The target is the LasR-specific antiactivator QslA from Pseudomonas.

Target sequence: MYEYVSVPSAEGSPAIRTPWGDKYAPVIKDGVRCAETWLEGSSLPLWWALSHNRKCHRPGDYQEAFEAGFLLRLQQTLIIRREAVFPINQLRCLSL

Starting nanobody (VHH), numbered sequentially along the chain: QVQLVESGGGLVQPGGSLRLSCAASGFTFSDAQFNWYRQVPGQGLEWVTSIYVDGDTDYADSVKGRFTVSRDNPKSTVSLQMNSLKPEDTGVYYCMATILFSPEPGHWGQGTQVTVSS

The two are predicted to dock like this:
């Protein structure tokens, strides 16, 4: 029986379940850590931070799982920042 | 400061064995993926094998079944066991690391000479 790996909650954003099984948990964790490192003030281009660091894992499924962890952590952060700039009750279409 | 130091090269007869070591320092060893490359005289750099952060491995077809790469995280060492050596395995063998969260594209050792000859 496979258990699906979740990306843990970030401040204000809920955890996100992935379609990846437990053997990918360390890889997804590395992806999450890379995204957090970049968000904390990396001077690297975002593209390079993802594409270079994923090479620490085998090509194919493992690199895809790394990307999932990376992008989902970024998504959690972006949703918080998006809602801080564009609160849902202030979206452009609401006053019409 | 990242350092990779290869050792264990030498002269061996065809069919013999050698064990190469790559001693690593200056970074969190468990965050690194390692590769062995070799430079054959008159040819370009050839990928030989990779070992990933989780210990999974890949090999070039020319060495599969004869070479075994391993890592010892507590000792910060990568090893390459080379069995059934052939004259075409002659070259300078380099250890290279790709390190998670590092700003640099890769780190290379100085290389160690392997000569397979009668």
């Amino acid at each position: 029986m496979y258990e699906y790996v979740s990306v843990p909650s970030a401040e204000g954003s809920p955890a996100i379940r992935t379609p990846w099984g437990d053997k990918y948990a360390p890889v997804i964790k590395d992806g999450v850590r890379c995204a957090e490192t970049w968000l904390e003030g990396s001077s690297l281009p975002l593209w390079w931070a993802l594409s270079h660091n994923r090479k620490c894992h085998r090509p194919g499924d493992y690199q895809e799982a790394f990307e999932a962890g990376f992008l989902l952590r970024l998504q959690q952060t972006l949703i918080i920042r998006r809602e801080a700039v564009f609160p849902i009750n202030q979206l452009r279409c609401l006053s019409l | 400061q990242v350092q990779l130091v290869e050792s264990g090269g030498g002269l061996v007869q065809p069919g013999g064995s050698l064990r190469l070591s790559c001693a690593a320092s200056g970074f969190t060893f468990s965050d690194a993926q390692f590769n062995w490359y070799r430079q054959v005289p008159g040819q370009g750099l050839e990928w030989v094998t990779s070992i990933y952060v989780d210990g999974d491995t890949d090999y070039a077809d020319s060495v599969k079944g004869r070479f075994t790469v391993s890592r010892d995280n507590p000792k910060s060492t990568v090893s390459l066991q080379m069995n059934s050596l052939k004259p075409e395995d002659t070259g300078v063998y380099y250890c290279m690391a790709t390190i998670l969260f590092s700003p640099e594209p890769g780190h290379w050792g100085q290389g160690t000479q392997v000569t397979v000859s009668s």

All structures and changes in binding were predicted by computation, and none was confirmed by measurement.

## Step 1: T57E

The first substitution placed a glutamate at position 57 in the binder's CDR2, where threonine made a backbone hydrogen bond to target R58. With the starting design as reference, predicted affinity following T57E was maintained.

E57 made the same hydrogen bond. A bond through the backbone probably depends little on the side chain, and the added charge formed no salt bridge. The substitution was not kept.

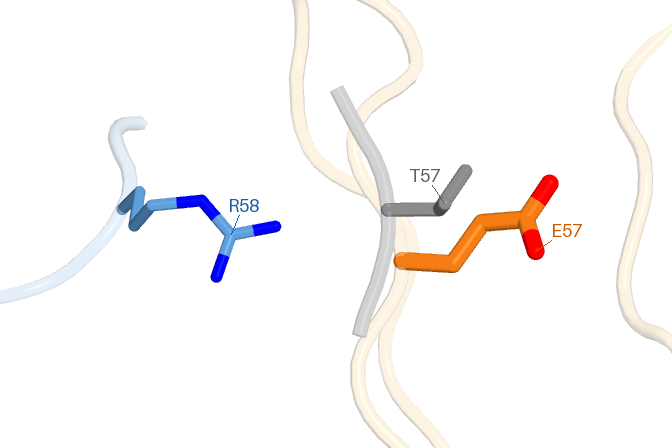
T57E beside target R58, with the old side chain in gray, the new one in orange and the target in blue. The close-ups each come from a single predicted structure, whose polar contacts are dashed; some don't hold up in repeat predictions, and the text doesn't count them.

## Step 2: Y52A and D56L

Two CDR2 residues changed together. Binder Y52, which lay against target C56, H57, R58 and P59, became alanine, and binder D56, which formed a salt bridge with target R58, became leucine. With both applied, computed binding went down sharply.

The variant could not be placed on the target with confidence. Losing the broad tyrosine ring was a plausible cause, but this pair could not separate it from the change at position 56. The starting design was retained.

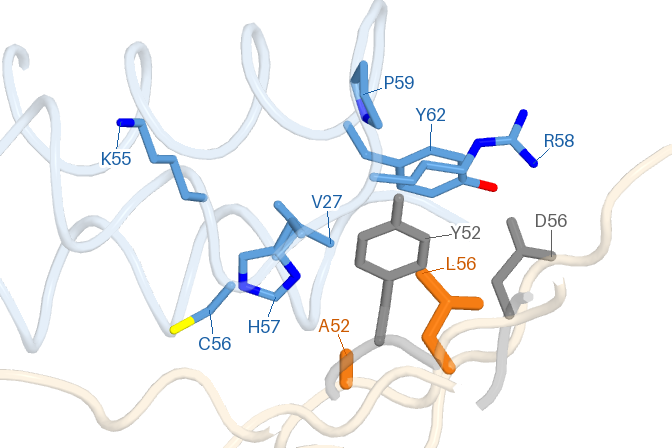
Y52A and D56L, with target residues including C56, H57, R58 and P59.

## Step 3: D58E

Binder D58 in CDR2, another salt-bridge partner of target R58, was lengthened by one methylene group to glutamate. The D58E variant was expected to bind about as well as the starting design.

E58 only grazed target R58 and P59. Since the salt bridge disappeared at no evident cost, it probably contributed little, as is common for ion pairs that compete with water. Aspartate stayed.

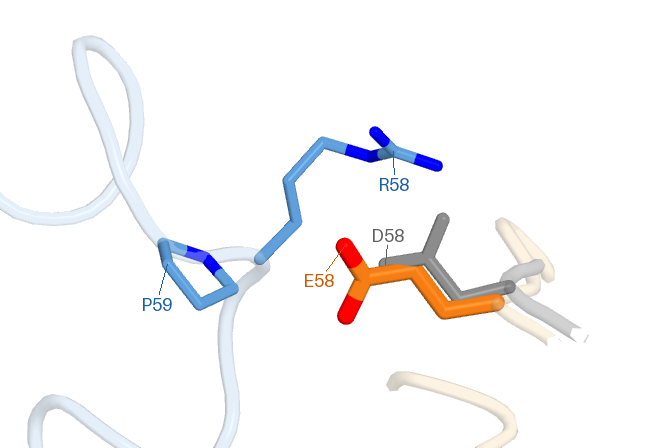
D58E near target R58 and P59.

## Step 4: Y52R and D56N

Arginine replaced binder Y52, the ring resting on target residues 56 to 59, while asparagine replaced binder D56, which paired with target R58. Recognition of the target was predicted to deteriorate greatly.

No reliable model of the complex emerged. Arginine would bring a positive charge close to target R58, which may have been unfavorable, although either substitution could have been responsible on this evidence. The pair was discarded.

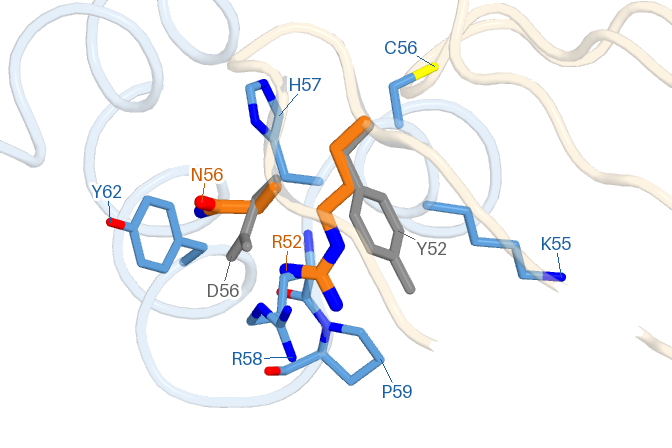
Y52R and D56N laid onto the earlier design's pose, with target K55 through P59 and Y62.

## Step 5: L100F

In CDR3, binder L100 touched target D30, C56 and F66, and was exchanged for the larger, aromatic phenylalanine. The modelled outcome of L100F was a more stable complex.

F100 lay against target R33, C34 and N53, and its neighbors adjusted. Binder I99 gained a backbone hydrogen bond to target H52, binder F101 traded target R33 for W38 and S42, and binder T98 drew away from target C56. The gain may therefore have come from a better seating of the whole loop against the target's helices. L100F was carried forward.

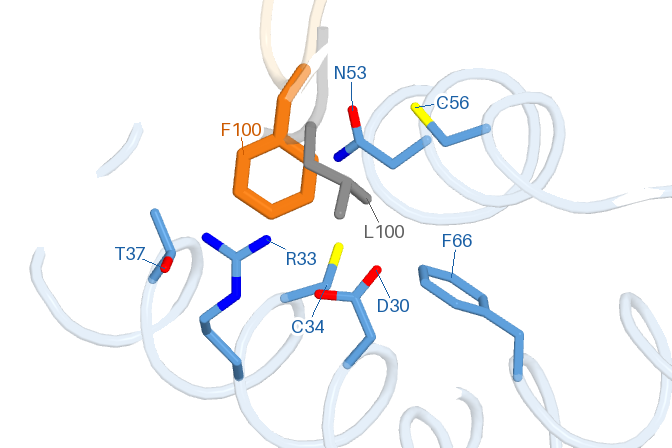
L100F among target D30, R33, C34, T37, N53, C56 and F66.

## Step 6: D56N

Binder D56, the salt-bridge partner of target R58, now became asparagine on its own, a change that removes charge while preserving size. Relative to the best design so far, predicted affinity following D56N increased.

N56 rested against target R58 without the salt bridge. A neutral amide costs less to strip of water than a carboxylate, which may have outweighed the lost ion pair. The result also pointed to Y52R as the likely source of the loss in step 4. D56N joined L100F in the design.

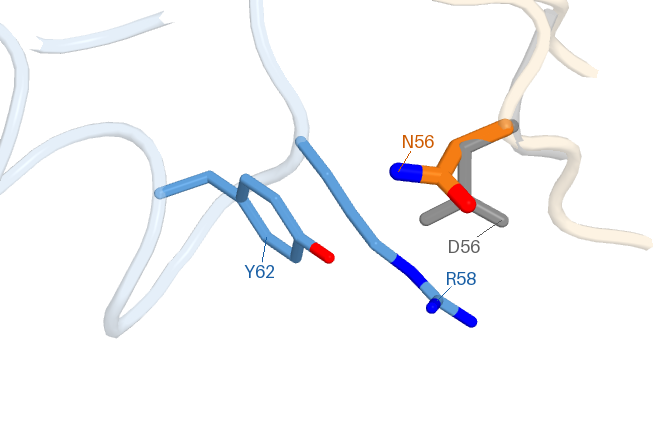
D56N beside target R58 and Y62.

## Step 7: F100Q

In the updated design, binder F100 contacted target D30, R33, C34, N53 and C56. When it was changed to glutamine, computed binding stayed flat.

Q100 formed hydrogen bonds to target D30, R33 and the backbone of N53, and lay against N53 and C56. This partly polar site appeared to accept hydrogen bonding in exchange for aromatic packing. With no advantage from the trade, F100 remained.

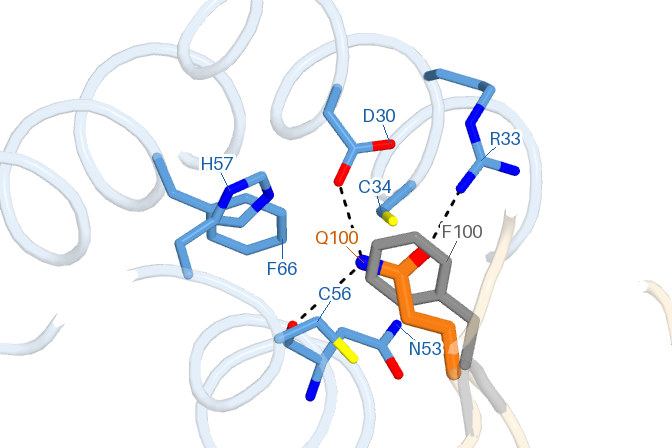
F100Q with target residues including D30, R33, N53 and C56.

## Step 8: T98I and F100L

Binder T98 in CDR3, only lightly in contact with target H52, K55 and C56, became isoleucine. At the same time binder F100, set against target D30, R33, C34, N53 and C56, reverted to leucine. The variant was expected to bind about as well as the best design so far.

I98 leaned on target K55, and L100 touched target C34, N53 and C56. The reversion might have been expected to undo step 5. Either isoleucine compensated, or leucine served adequately now that it reached target N53, but the two effects were not separated. Neither substitution was kept.

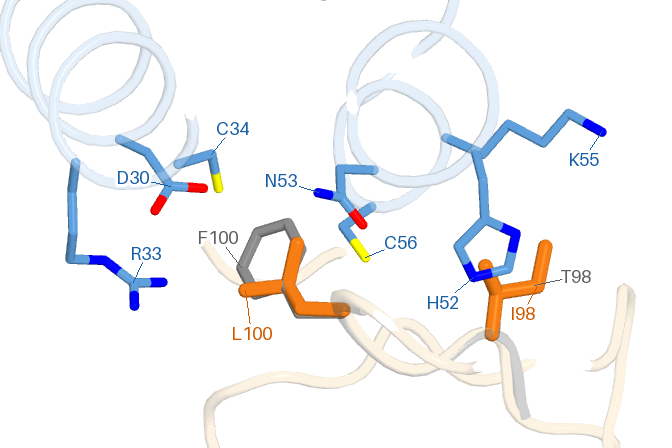
T98I and F100L with target residues including C34, H52, N53, K55 and C56.

## Step 9: V53L

Binder V53 in CDR2 shared a backbone-to-backbone hydrogen bond with target C56 and nestled against C56 and H57. With leucine in its place, recognition was predicted to continue unaltered.

L53 reproduced all of these contacts, suggesting that the site had room for either aliphatic side chain. The design kept valine at this step.

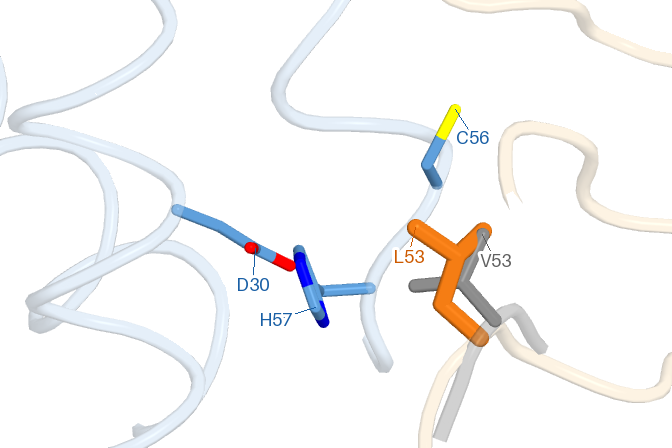
V53L near target D30, C56 and H57.

## Step 10: P103K

Lysine replaced binder P103, a CDR3 residue that just brushed target L44 and W48. In the prediction, P103K left the stability of the complex essentially unchanged.

K103 lay along target L44, but binder F100 lost contact with target R33, and binder F101 with target A49. These small gains and losses may have cancelled. Proline was retained.

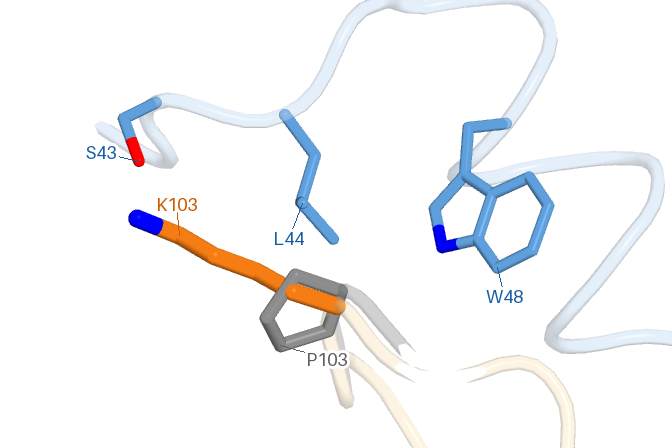
P103K beside target S43, L44 and W48.

## Step 11: N56L

Binder N56, resting against target R58, was replaced by leucine, which is similar in size but nonpolar. Predicted affinity following N56L was maintained at the level of the best design so far.

L56 touched target R58 and Y62, while binder F100 lost its contact with target R33. The equivalence of leucine and asparagine suggested that step 6 owed more to removing the charge than to adding an amide. N56 stayed.

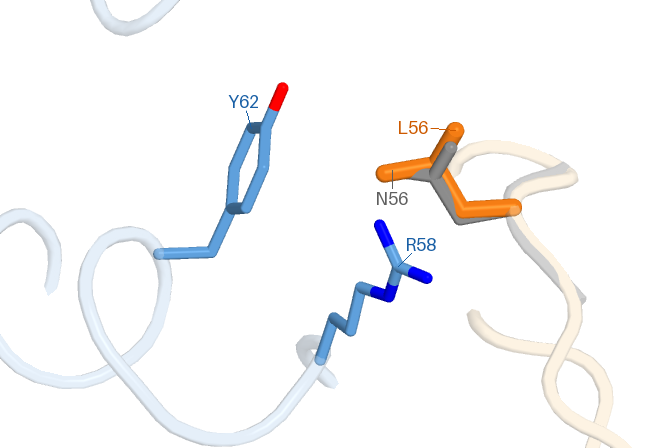
N56L beside target R58 and Y62.

## Step 12: Y52D

Binder Y52, spanning target C56, H57, R58 and P59, was changed to aspartate with no other substitution. When Y52D was applied, modelled binding went down steeply.

No dependable bound arrangement was found. An acid near target R58 might seem attractive, but a short, charged side chain probably could not replace a ring covering four residues. Tyrosine was retained.

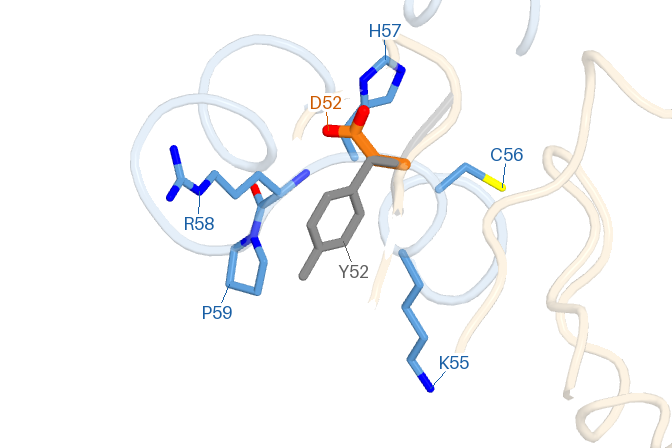
Y52D laid onto the earlier design's pose, with target K55 through P59.

## Step 13: F101L

Binder F101 in CDR3 contacted target C34, T37, W38, S42, L44, A49 and N53, and made a backbone hydrogen bond to N53. It was shortened to leucine. The F101L variant was expected to bind about as well as the best design so far.

L101 kept only the hydrogen bond and the packing against target C34. Binder S102 and E104 gained backbone hydrogen bonds to target H52, while those from binder I99 to target H52 and from binder S102 to target W48 were lost, as was the salt bridge between binder D31 and target R33. The contacts did not readily explain why so much lost packing cost so little. F101 stayed.

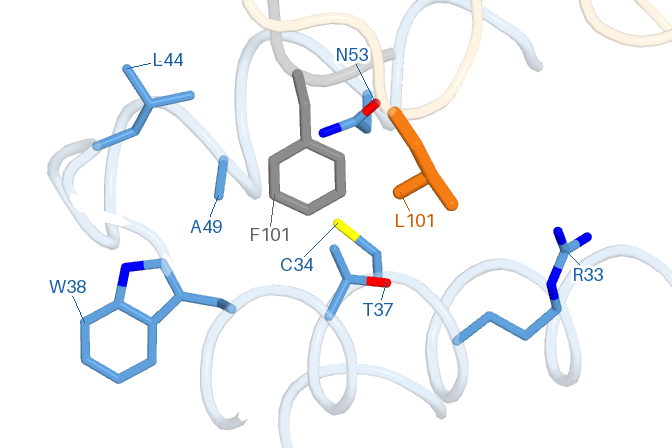
F101L among target R33, C34, T37, W38, L44, A49 and N53.

## Step 14: Q33Y and S102K

Binder Q33 in CDR1, which touched target C56, became tyrosine. Binder S102 in CDR3, which made a backbone hydrogen bond to target W48, became lysine. With both made, recognition was predicted to deteriorate severely.

Y33 contacted target K55 and C56, and the backbone of K102 bonded to target H52 instead of W48. Binder P103 took over from P105 in packing against target W48. Both new side chains were larger and may have disturbed the fit, but the contacts did not account for so large a loss or assign it to one substitution. The pair was dropped.

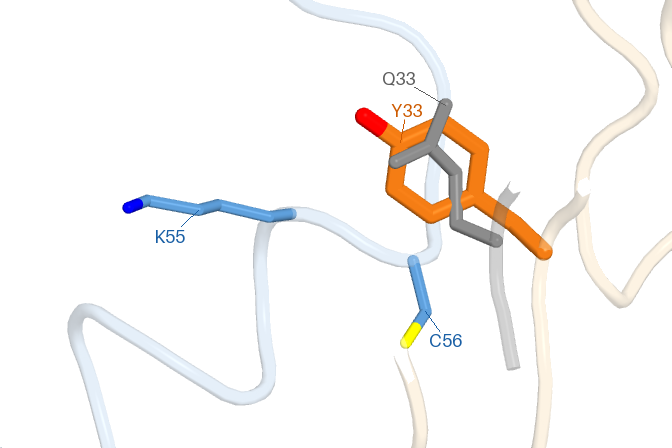
Q33Y beside target K55 and C56.

## Step 15: V53L and F100Q

The substitutions of steps 7 and 9 were combined. Leucine replaced binder V53, next to target C56 and H57, and glutamine replaced binder F100, next to target D30, R33, C34, N53 and C56. The computed outcome was a stabilized complex.

L53 preserved valine's contacts, and Q100 again hydrogen-bonded to target D30, R33 and the backbone of N53. Binder T98 regained its packing against target C56, while binder P105 left target W48. Neither substitution had helped alone. Because both residues touched target C56, from different loops, they may have improved the fit around it jointly. Both were carried forward.

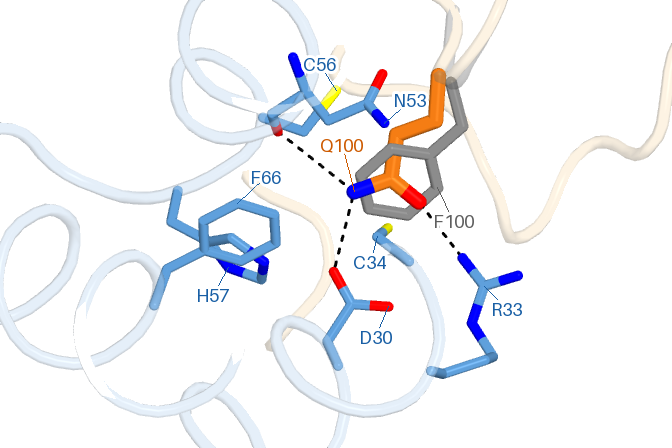
F100Q among target D30, R33, C34, N53, C56, H57 and F66.

## Step 16: Y52E

Binder Y52, still lying across target residues 56 to 59, was replaced by glutamate. Against the best design so far, predicted affinity following Y52E decreased greatly.

The complex could not be modelled with confidence. Glutamate reaches farther than aspartate, yet it also failed, suggesting that extra length could not make up for the missing flat surface. The substitution was rejected.

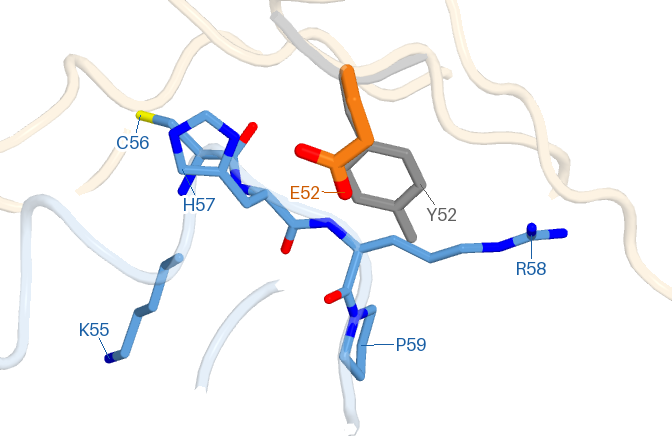
Y52E laid onto the earlier design's pose, with target K55 through P59.

## Step 17: Y52R

Arginine alone now replaced binder Y52 at its site on target C56, H57, R58 and P59. With Y52R applied, computed binding went far down.

Again the binder had no convincing placement. Since both positive and negative replacements fared badly, loss of the tyrosine's packing was a more economical explanation than repulsion from target R58. Y52 stayed.

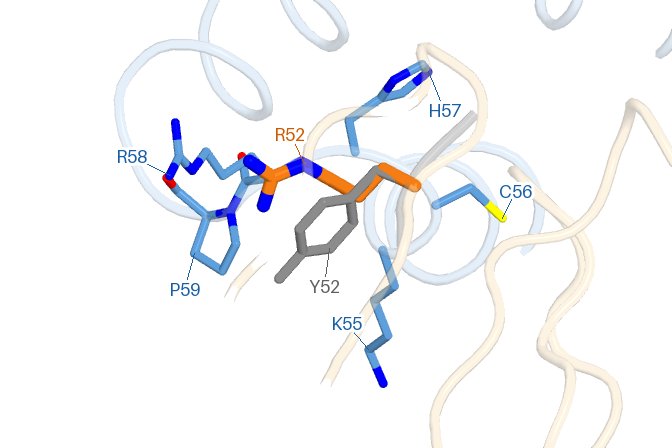
Y52R laid onto the earlier design's pose, with target K55 through P59.

## Step 18: S102V and P103T

Valine replaced binder S102, whose backbone bonded to target W48, and threonine replaced binder P103, which skimmed target L44 and W48. The variant was expected to bind less tightly than the best design so far.

The backbone of V102 bonded to target H52 instead, and T103 remained as peripheral as proline. Binder D54 gained contact with target V27, while binder F101 lost target A49. The same switch in hydrogen bonding had been harmless in step 13, so it was not a sufficient explanation. Extra bulk at position 102 or the loss of proline's rigidity may have altered the loop, but neither was isolated here. Both substitutions were set aside.

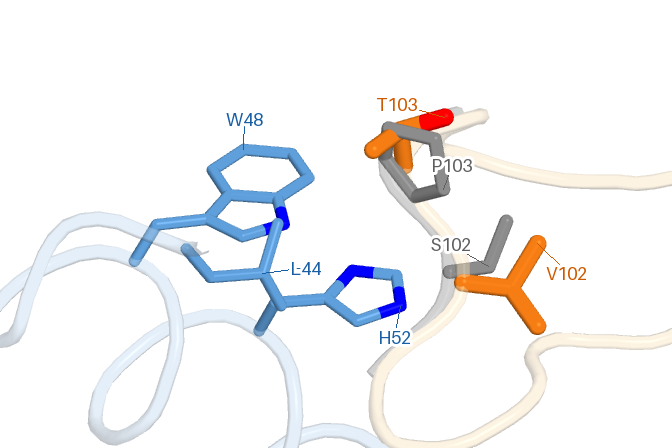
S102V and P103T near target L44, W48 and H52.

## Step 19: T98Y

Binder T98, in contact with target C56, was enlarged to tyrosine. As modelled, T98Y left the complex about as stable as before.

Y98 rested on target K55 instead, as isoleucine had in step 8, apparently exchanging one modest contact for another. Threonine was kept.

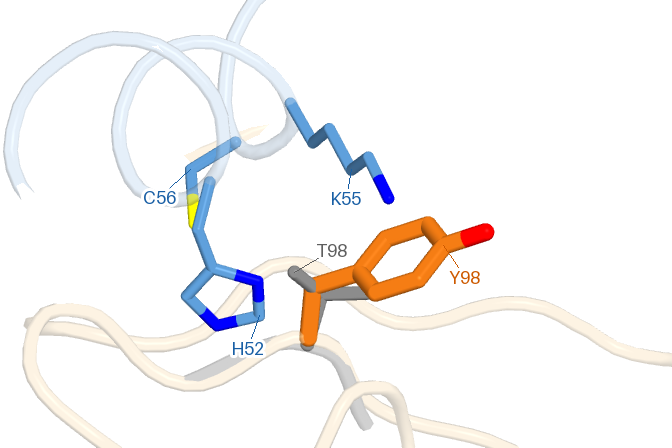
T98Y near target H52, K55 and C56.

## The resulting design

The best design overall came from step 15 and carried V53L, D56N and L100Q, the last reached by way of phenylalanine. It was predicted to bind far better than the starting nanobody, with moderate confidence in the modelled interface.

Final sequence: QVQLVESGGGLVQPGGSLRLSCAASGFTFSDAQFNWYRQVPGQGLEWVTSIYLDGNTDYADSVKGRFTVSRDNPKSTVSLQMNSLKPEDTGVYYCMATIQFSPEPGHWGQGTQVTVSS

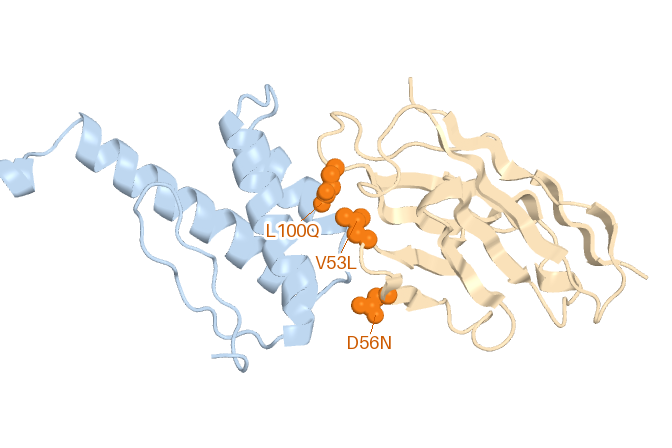
The final complex, with the target in pale blue, the binder in pale orange and the side chains that differ from the start as orange spheres.

The predictions favored a binder that gripped target residues 56 to 59 with CDR2 and the neighboring helices with CDR3. The clearest requirement was tyrosine at binder position 52, although no other aromatic residue was tried there. Beside it, they favored an aliphatic residue at position 53, with its backbone bonded to target C56, and an uncharged one such as asparagine or leucine at position 56. Acidic side chains near target R58 brought no evident benefit.

In CDR3, position 100 accepted either aromatic packing or hydrogen bonding near target D30, R33 and N53, and did best as glutamine paired with binder L53. Position 101 was served by a hydrophobic side chain, with phenylalanine making the broadest contact and leucine tolerated. Binder positions 57, 58, 98 and 103 each accepted a single substitution without predicted gain or loss.

The predictions argued most strongly against a charged residue at binder position 52, and probably a very small one as well. They also suggested leaving binder Q33 alone and keeping position 102 small, though that evidence came only from paired substitutions.